A helical minibinder against a MarR family regulator

A protein surface that mixes charged, polar and nonpolar groups sets a binder two tasks at once. The nonpolar parts must be covered closely, while any polar group that gives up its water needs a new partner at the right distance and angle. The surface here belongs to a bacterial MarR family transcriptional regulator, and the binder is a helical miniprotein of 75 residues. Every structure and outcome described is a computed view of the interface, not a laboratory result.

The target sequence, which may be a single domain of the protein: MELDNCINYLLSTSQNRVFKHFKSLLSPYNITPAEYGVLNCLINSNLNTPKAIGNTLNLEPSTISGILDKMSKKDLITRQTDNENRRTVLINSTNKAKDLWPTLEKKAYQLNNHYFANLTNEETVVFKKILLKINKTTF

The starting binder: SSSDESLAGLLRRADQTYVLAQNAGDDDDEIEELEEELEELAREVEEPSEDNEELRRMVLMQIFLQLSFLEKDRQ

A model of the two together, with the target as the first chain:
């Protein structure tokens, strides 16, 4: 099988290209793509526990914990222990993060516009649908 | 995944390590540590422990792709 017919190769190289572009758009603000994803969960989806954020981003607990630690050091989030359930940690975005968010969201739209510009609306819908099917396919 | 970690388990660890490296920002020390972790995972994958040679080669290729992408990103 030629590499350009191999799904793993196609997805890996495409993901890397899109990621490098998004990283370049976000780097002036000292934000990584994963940190954007966490802020999206907090601000757009009101998901405020590490478990909920990790599940949404498809990240294991140790991975999301590392990302949150780094975001806390950048003053992008704070942690709060729930007084009624001390085992529960609540994640909040800071004023710094909220002030940045409109700019970061604009960069995400810019990224999408760049890659979807060569697609029709129907192609974009099918593309998203195919990716979601892949994510749900068990092996 | 502890004492007899499968190739699928090793690939999963590599993918999570790669996500952290992709999102380390300009922290070269963190990126280097995570690249070393990927190299260690590749060495674990190279150890002959099962009959599934094709899967082993595919997992190695993925880890080497991840390392190659991280190196190019830093240039």
């Amino acid at each position: 099988m030629e590499l350009d017919n191999c799904i793993n190769y196609l997805l890996s190289t495409s993901q890397n290209r899109v990621f490098k572009h998004f990283k370049s758009l976000l780097s002036p603000y000292n934000i990584t793509p994963a940190e954007y994803g966490v802020l999206n969960c907090l601000i757009n989806s009101n998901l405020n526990t590490p478990k909920a954020i990790g599940n949404t981003l498809n990240l294991e607990p140790s991975t999301i914990s590392g990302i949150l630690d780094k975001m806390s050091k950048k003053d992008l989030i704070t942690r709060q222990t729930d007084n009624e359930n001390r085992r529960t940690v609540l994640i909040n975005s800071t004023n710094k993060a909220k002030d940045l968010w409109p700019t970061l969201e604009k960069k995400a739209y810019q990224l999408n516009n760049h890659y979807f510009a060569n697609l029709t609306n129907e192609e974009t819908v099918v593309f998203k649908k195919i990716l979601l099917k892949i994510n749900k396919t068990t092996f | 995944s502890s004492s007899d970690e499968s190739l699928a388990g090793l690939l999963r660890r590599a993918d999570q390590t790669y996500v952290l490296a992709q999102n380390a920002g300009d922290d070269d020390d963190e990126i280097e540590e995570l690249e070393e972790e990927l190299e260690e995972l590749a060495r674990e994958v190279e150890e002959p422990s099962e009959d599934n040679e094709e899967l082993r080669r595919m997992v190695l290729m993925q880890i080497f792709l991840q390392l190659s992408f991280l190196e190019k990103d830093r240039q």

At the start, the binder's first helix lies against the target's Phe19, Thr32, Ala34, Leu59, Glu60 and Thr63. Its second helix reaches the target's Lys70, and its third runs along the target from Asn8 to Lys23. Each trial changes the best design so far, called the reference, and is compared with it.

The first trial evaluates methionine 58 to leucine, and the resulting binder is predicted to hold the target about as tightly as the reference. Neither side chain makes a steady contact from this position in the third helix, so the exchange of one nonpolar residue for another seems to pass unnoticed. Met58 stays.

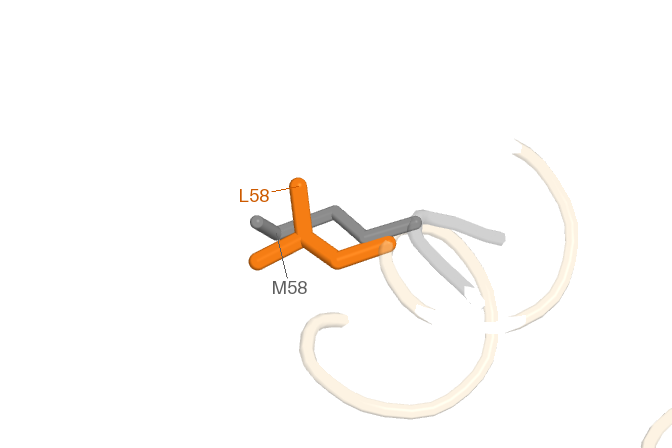
Methionine 58 to leucine, with no target residue near enough to draw; close-ups show the old side chain in gray, the new in orange and target residues in blue. Throughout, dashed lines are the polar contacts of just the one model drawn; a bond that most other predictions lack is treated as absent in the text.

If glutamate 30 is changed to aspartate, predicted affinity stays about where it is. Glu30, in the second helix, forms a salt bridge with the target's Lys70, and the shorter aspartate does the same. A flexible lysine can probably follow the carboxylate over that small distance. The reference keeps Glu30.

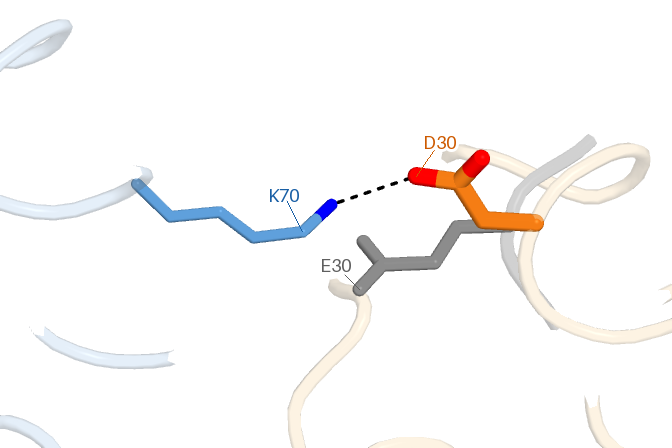
Glutamate 30 to aspartate, with the target's Lys70.

With glutamine 22 changed to aspartate, the binder is predicted to underperform the reference. Gln22, in the first helix, rests against the target's Phe19. The variant cannot be placed on the target with confidence, but a short, charged side chain is plausibly a poor cover for an aromatic ring. The change is dropped.

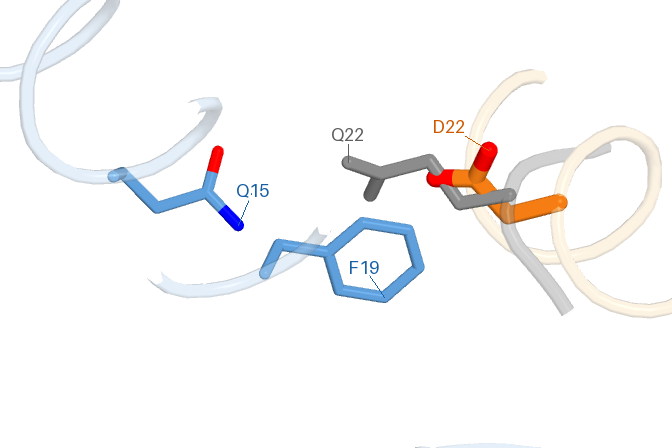
Glutamine 22 to aspartate, with the target's Gln15 and Phe19.

The next trial evaluates lysine 72 to glutamate, and the result is a tighter predicted binder than the reference. Lys72, near the end of the third helix, has no steady partner, whereas Glu72 forms a salt bridge with the target's Lys20. Reversing the charge probably turns a mild repulsion into an attraction. This design becomes the reference.

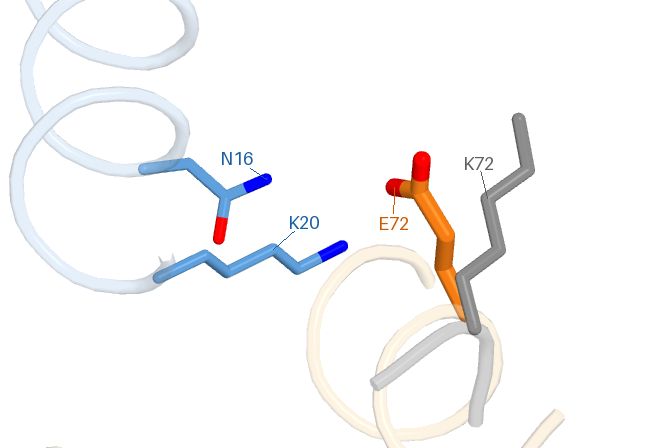
Lysine 72 to glutamate, with the target's Asn16 and Lys20.

When glutamine 62 becomes leucine, affinity is expected to fall. From the third helix, Gln62 hydrogen bonds to the target's Asn8 and Ser12. Leucine can neither donate nor accept such bonds through its side chain, which may be why the variant finds no reliable binding position. Gln62 is retained.

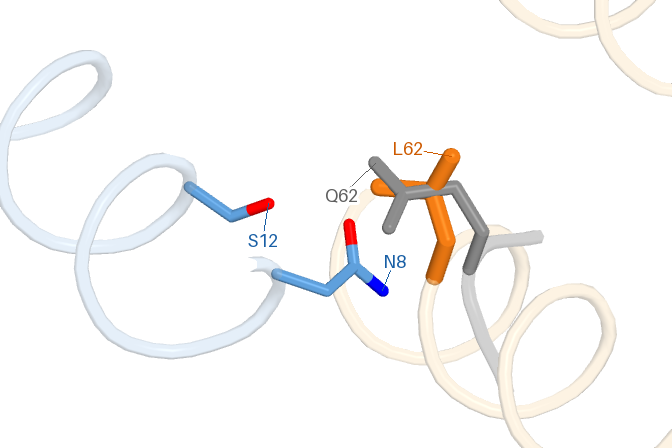
Glutamine 62 to leucine, with the target's Asn8 and Ser12.

With glutamine 62 changed to arginine, the modelled binder also falls short of the reference. Its placement is again uncertain. Arginine can donate hydrogen bonds, so polarity alone is evidently not enough; its length or charge may be ill suited to the space beside the target's Asn8 and Ser12. The reference is unchanged.

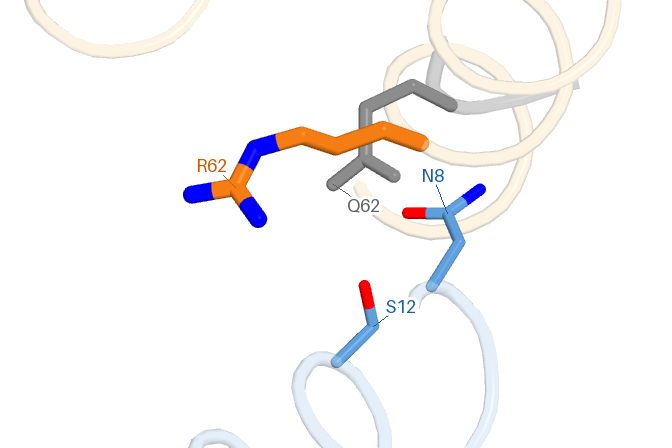
Glutamine 62 to arginine, with the target's Asn8 and Ser12.

Alanine 8 to lysine and glutamine 22 to arginine are evaluated together, and the resulting binder is predicted to be tighter than the reference. Both lie in the first helix. Ala8 has no steady contact, while the longer Lys8 reaches the target's terminal Phe139. Arg22 preserves the contact with the target's Phe19 and adds hydrogen bonds to its Gln15 and Asn16, as suits a long side chain with a flat, donor-rich tip. The gain cannot be divided between the changes, and both are carried forward.

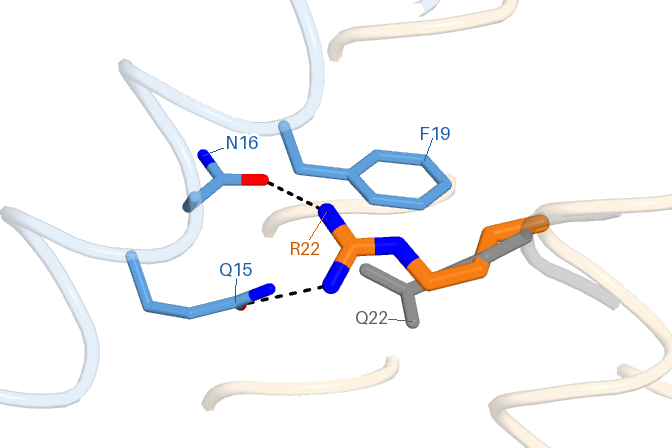
Glutamine 22 to arginine, with the target's Gln15, Asn16 and Phe19.

If glutamine 16 is shortened to asparagine, predicted affinity decreases. Gln16, in the first helix, touches the target's Leu59, Glu60 and Thr63, and hydrogen bonds to Thr63 and the backbone of Glu60. Asparagine still touches Glu60 and Thr63 but makes neither bond, and the binder's Arg22 loses its bond to the target's Gln15. In this setting the shorter amide seems to sit poorly for hydrogen bonding. Gln16 stays.

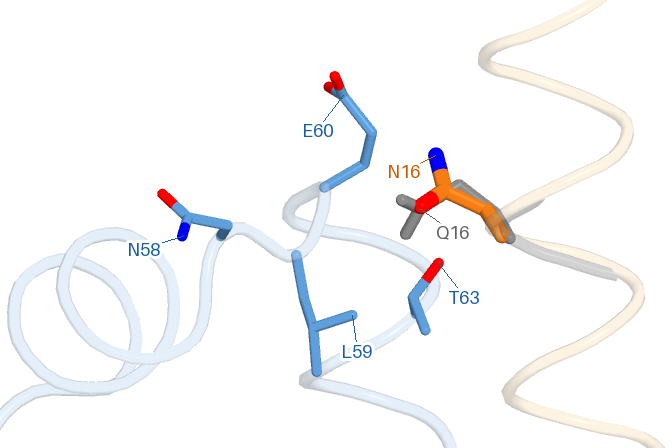
Glutamine 16 to asparagine, with the target's Asn58, Leu59, Glu60 and Thr63.

With tyrosine 18 to asparagine, leucine 20 to serine, arginine 22 to tyrosine and asparagine 23 to isoleucine in place, the binder is predicted to fall far below the reference. Tyr18 only grazes the target's Asn16, but Leu20 covers the target's Thr63, Arg22 engages its Gln15, Asn16 and Phe19, and Asn23 hydrogen bonds to its Thr32 and the backbone of Ala34. Much of the first helix's binding face is rewritten, and no dependable complex emerges. No single change can be blamed, and none is kept.

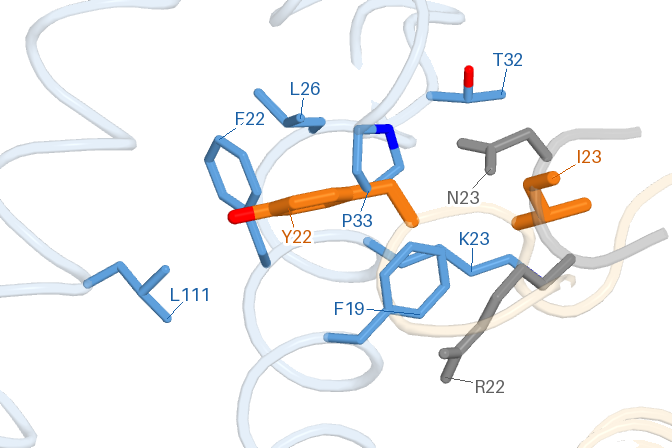
Arginine 22 to tyrosine and asparagine 23 to isoleucine, laid onto the earlier design's pose, with target residues including Phe19, Lys23, Thr32 and Pro33.

Methionine 58 to leucine is now evaluated on the current reference, and the two designs are predicted to bind about equally. Again neither residue has a steady contact. The salt bridge from the binder's Arg12 to the target's Glu60 disappears without evident cost, a reminder that not every modelled contact is decisive. Met58 remains.

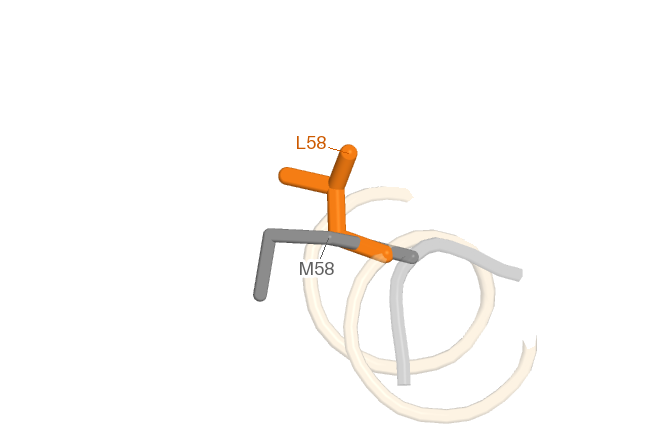
Methionine 58 to leucine, with no target residue near enough to draw.

When glutamine 16 becomes histidine and methionine 61 becomes alanine, affinity is expected to drop sharply. His16 keeps the hydrogen bond to the target's Thr63 but leaves its Leu59 and Glu60. In the third helix, Ala61 gives up the contact that Met61 makes with the target's Tyr9. The binder's Leu65 also leaves Tyr9, its Gln62 loses the target's Ser12, and its Asp73 loses a salt bridge to the target's Lys23. Both helices appear to loosen, though the share of each change is unknown. Both changes are discarded.

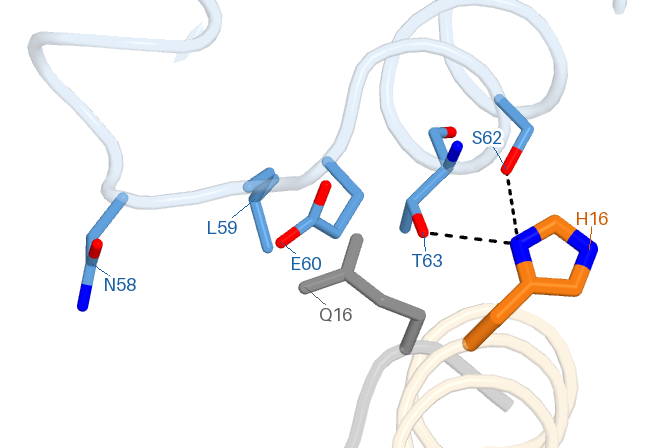
Glutamine 16 to histidine, with the target's Asn58, Leu59, Glu60, Ser62 and Thr63.

With phenylalanine 69 changed to tyrosine, the binder is predicted to underperform the reference by a wide margin. Phe69, in the third helix, lies over the target's Ser12, Thr13 and Asn16. Tyrosine loses Thr13, and the bonds from the binder's Arg22 to the target's Gln15 and from its Gln62 to the target's Ser12 also go. The added hydroxyl finds no hydrogen bond partner, and may displace a ring that already fits closely. Phe69 is kept.

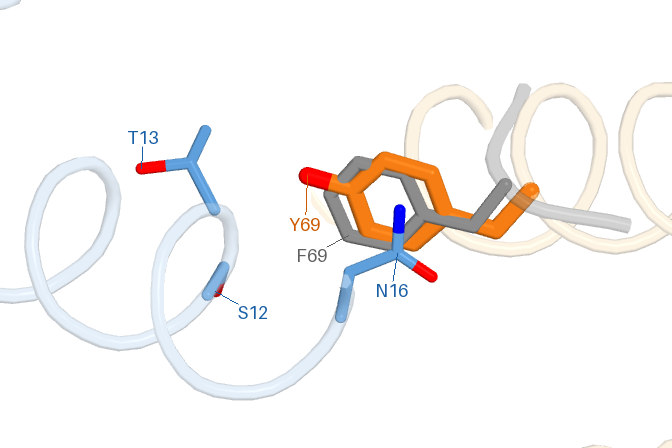
Phenylalanine 69 to tyrosine, with the target's Ser12, Thr13 and Asn16.

The next trial combines leucine 20 to proline, arginine 22 to glutamate, leucine 65 to phenylalanine and phenylalanine 69 to asparagine, and the result is a far looser predicted binder. The original residues meet the target's Thr63, Phe19, Tyr9 and the patch around Thr13, respectively, while the variant has no trustworthy placement. Proline tends to break a helix, the charge at position 22 is reversed, and the third helix's nonpolar face is reshaped. Any of these could contribute, and all are dropped.

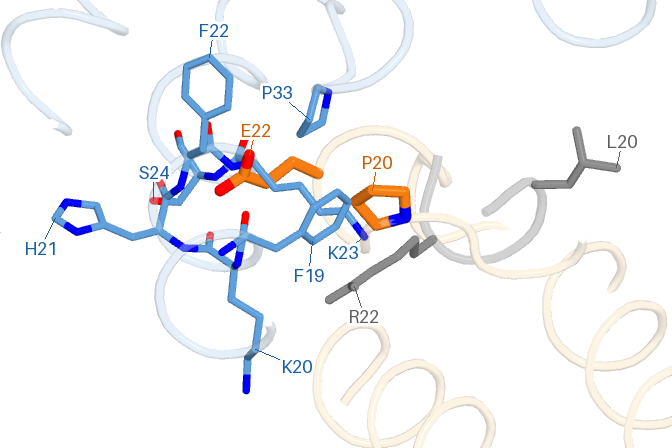
Arginine 22 to glutamate and leucine 20 to proline, laid onto the earlier design's pose, with target residues including Phe19, Lys20, Lys23 and Pro33.

If glutamine 62 is changed to threonine, predicted affinity rises. Thr62 keeps the hydrogen bond to the target's Asn8 but not the one to its Ser12, and the binder's Arg22 lets go of the target's Gln15. The contacts therefore do not explain the gain. Taken with the leucine and arginine variants, it suggests that the position suits a compact, uncharged polar group. Thr62 enters the reference.

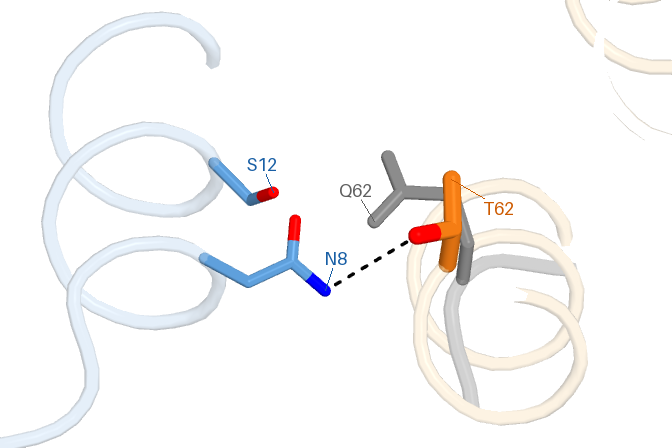
Glutamine 62 to threonine, with the target's Asn8 and Ser12.

With serine 2 to proline, aspartate 15 to asparagine, glutamine 16 to asparagine and methionine 61 to glutamine in place, the binder is predicted to outbind the reference. Positions 2 and 15 have no steady contact before or after. Gln61 trades methionine's contacts with the target's Cys6 and Tyr9 for a hydrogen bond to its Asn8. The binder's Asn16 leaves the target's Leu59, but this time keeps the bonds to Thr63 and the Glu60 backbone. Since the same change fared worse alone on an earlier reference, its fit seems to depend on the surrounding residues. All four changes are carried forward, with the credit unassigned.

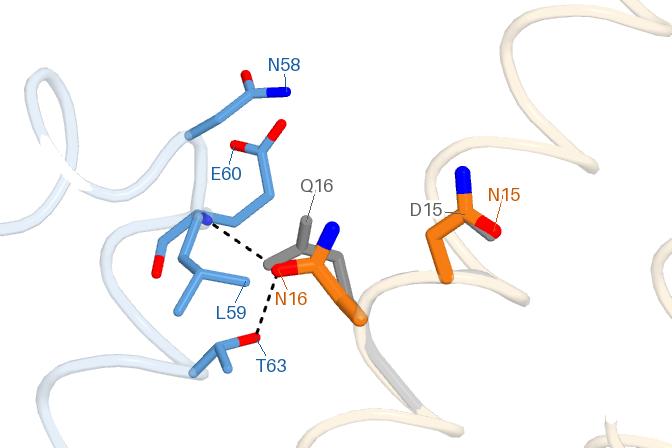
Glutamine 16 to asparagine and aspartate 15 to asparagine, with the target's Asn58, Leu59, Glu60 and Thr63.

Threonine 62 to valine and leucine 65 to methionine are evaluated together, and the resulting binder is predicted to be much looser than the reference. Valine has threonine's shape without its hydroxyl, and the bond to the target's Asn8 vanishes. Met65 touches the target's Ser12 instead of Tyr9. The first helix seems to slide as well, gaining contacts with the target's Ser62, Thr63 and Gly66 while losing its polar links to the target's Glu60 and the backbone of Phe139. Either change could start this shift, and neither is kept.

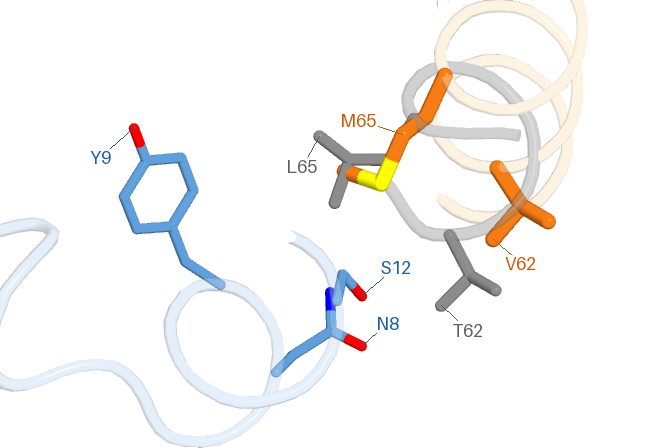
Leucine 65 to methionine and threonine 62 to valine, with the target's Asn8, Tyr9 and Ser12.

When leucine 41 becomes isoleucine, affinity is expected to stay much the same. This position in the second helix has no steady contact with the target in either form, and the binder apparently accommodates either isomer. Leu41 stays.

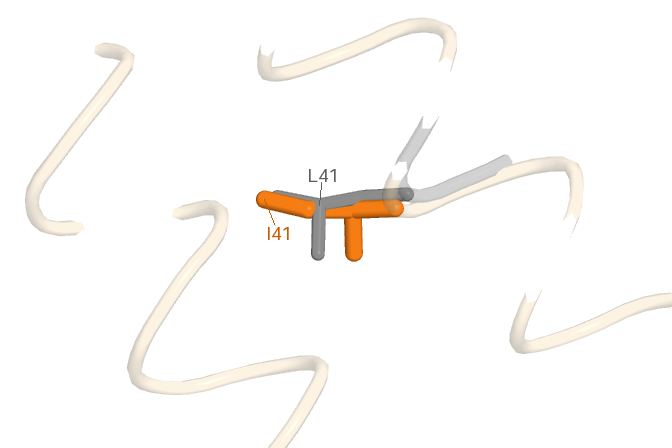
Leucine 41 to isoleucine, with no target residue near enough to draw.

With aspartate 4 changed to asparagine, the modelled binder roughly matches the reference. Neither residue engages the target from the start of the first helix, which probably explains why removing the charge matters little. Asp4 is retained.

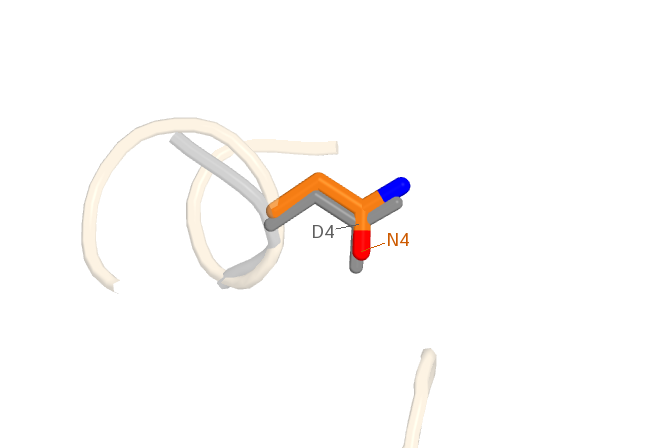
Aspartate 4 to asparagine, with no target residue near enough to draw.

Leucine 20 to phenylalanine is evaluated with glutamate 72 to proline, and the result is a far looser predicted binder. In the reference, Leu20 sits against the target's Thr63, and Glu72 pairs with the target's Lys20 and hydrogen bonds to its Asn16. The variant's position on the target is uncertain. The larger ring may crowd the interface, and proline removes the charge and may distort the third helix, but the effects cannot be separated. Both changes are rejected.

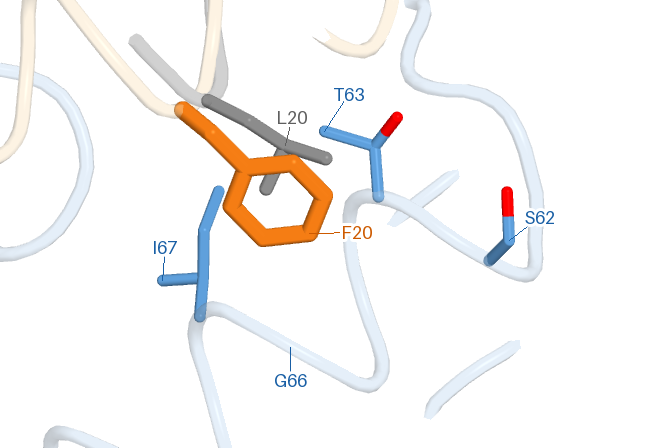
Leucine 20 to phenylalanine, with the target's Ser62, Thr63, Gly66 and Ile67.

The best design overall is thus the reference carrying Pro2, Lys8, Asn15, Asn16, Arg22, Gln61, Thr62 and Glu72. It is predicted to bind far better than the starting design, and its interface is modelled with confidence.

Its sequence: SPSDESLKGLLRRANNTYVLARNAGDDDDEIEELEEELEELAREVEEPSEDNEELRRMVLQTIFLQLSFLEEDRQ

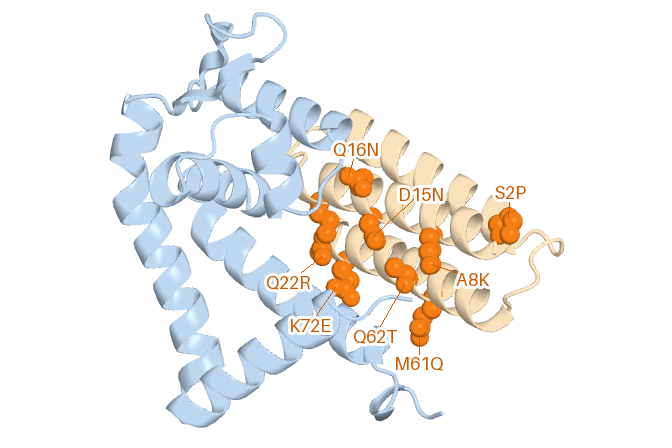
The whole final complex, with the target in pale blue, the binder in pale orange and the side chains that differ from the start as orange spheres.

The predictions favor a binder that engages this target with both its first and third helices. On the first, they favor an amide at position 16 placed to hydrogen bond with the target's Thr63 and Glu60 backbone, and a long, donor-rich side chain at 22 beside the target's Phe19 and Asn16. Lys8 meets the target's Phe139, although its benefit is seen only together with Arg22. Val19 and Leu20 cover the target's Leu59 and Thr63, and Asn23 bonds to its Thr32 and Ala34, but none of these is tested alone.

On the third helix, the predictions favor a small, neutral hydrogen bonding residue at 62 facing the target's Asn8, with Gln61 alongside, Leu65 against the target's Tyr9, and an unsubstituted phenyl ring at 69 over its Ser12, Thr13 and Asn16. They favor an acid at 72 opposite the target's Lys20, and accept either acid at 30 opposite its Lys70. They disfavor aspartate at 22, leucine or arginine at 62, and tyrosine at 69, as well as the combinations that put proline at 20 or 72. Conservative changes at 4, 41 and 58 make little predicted difference.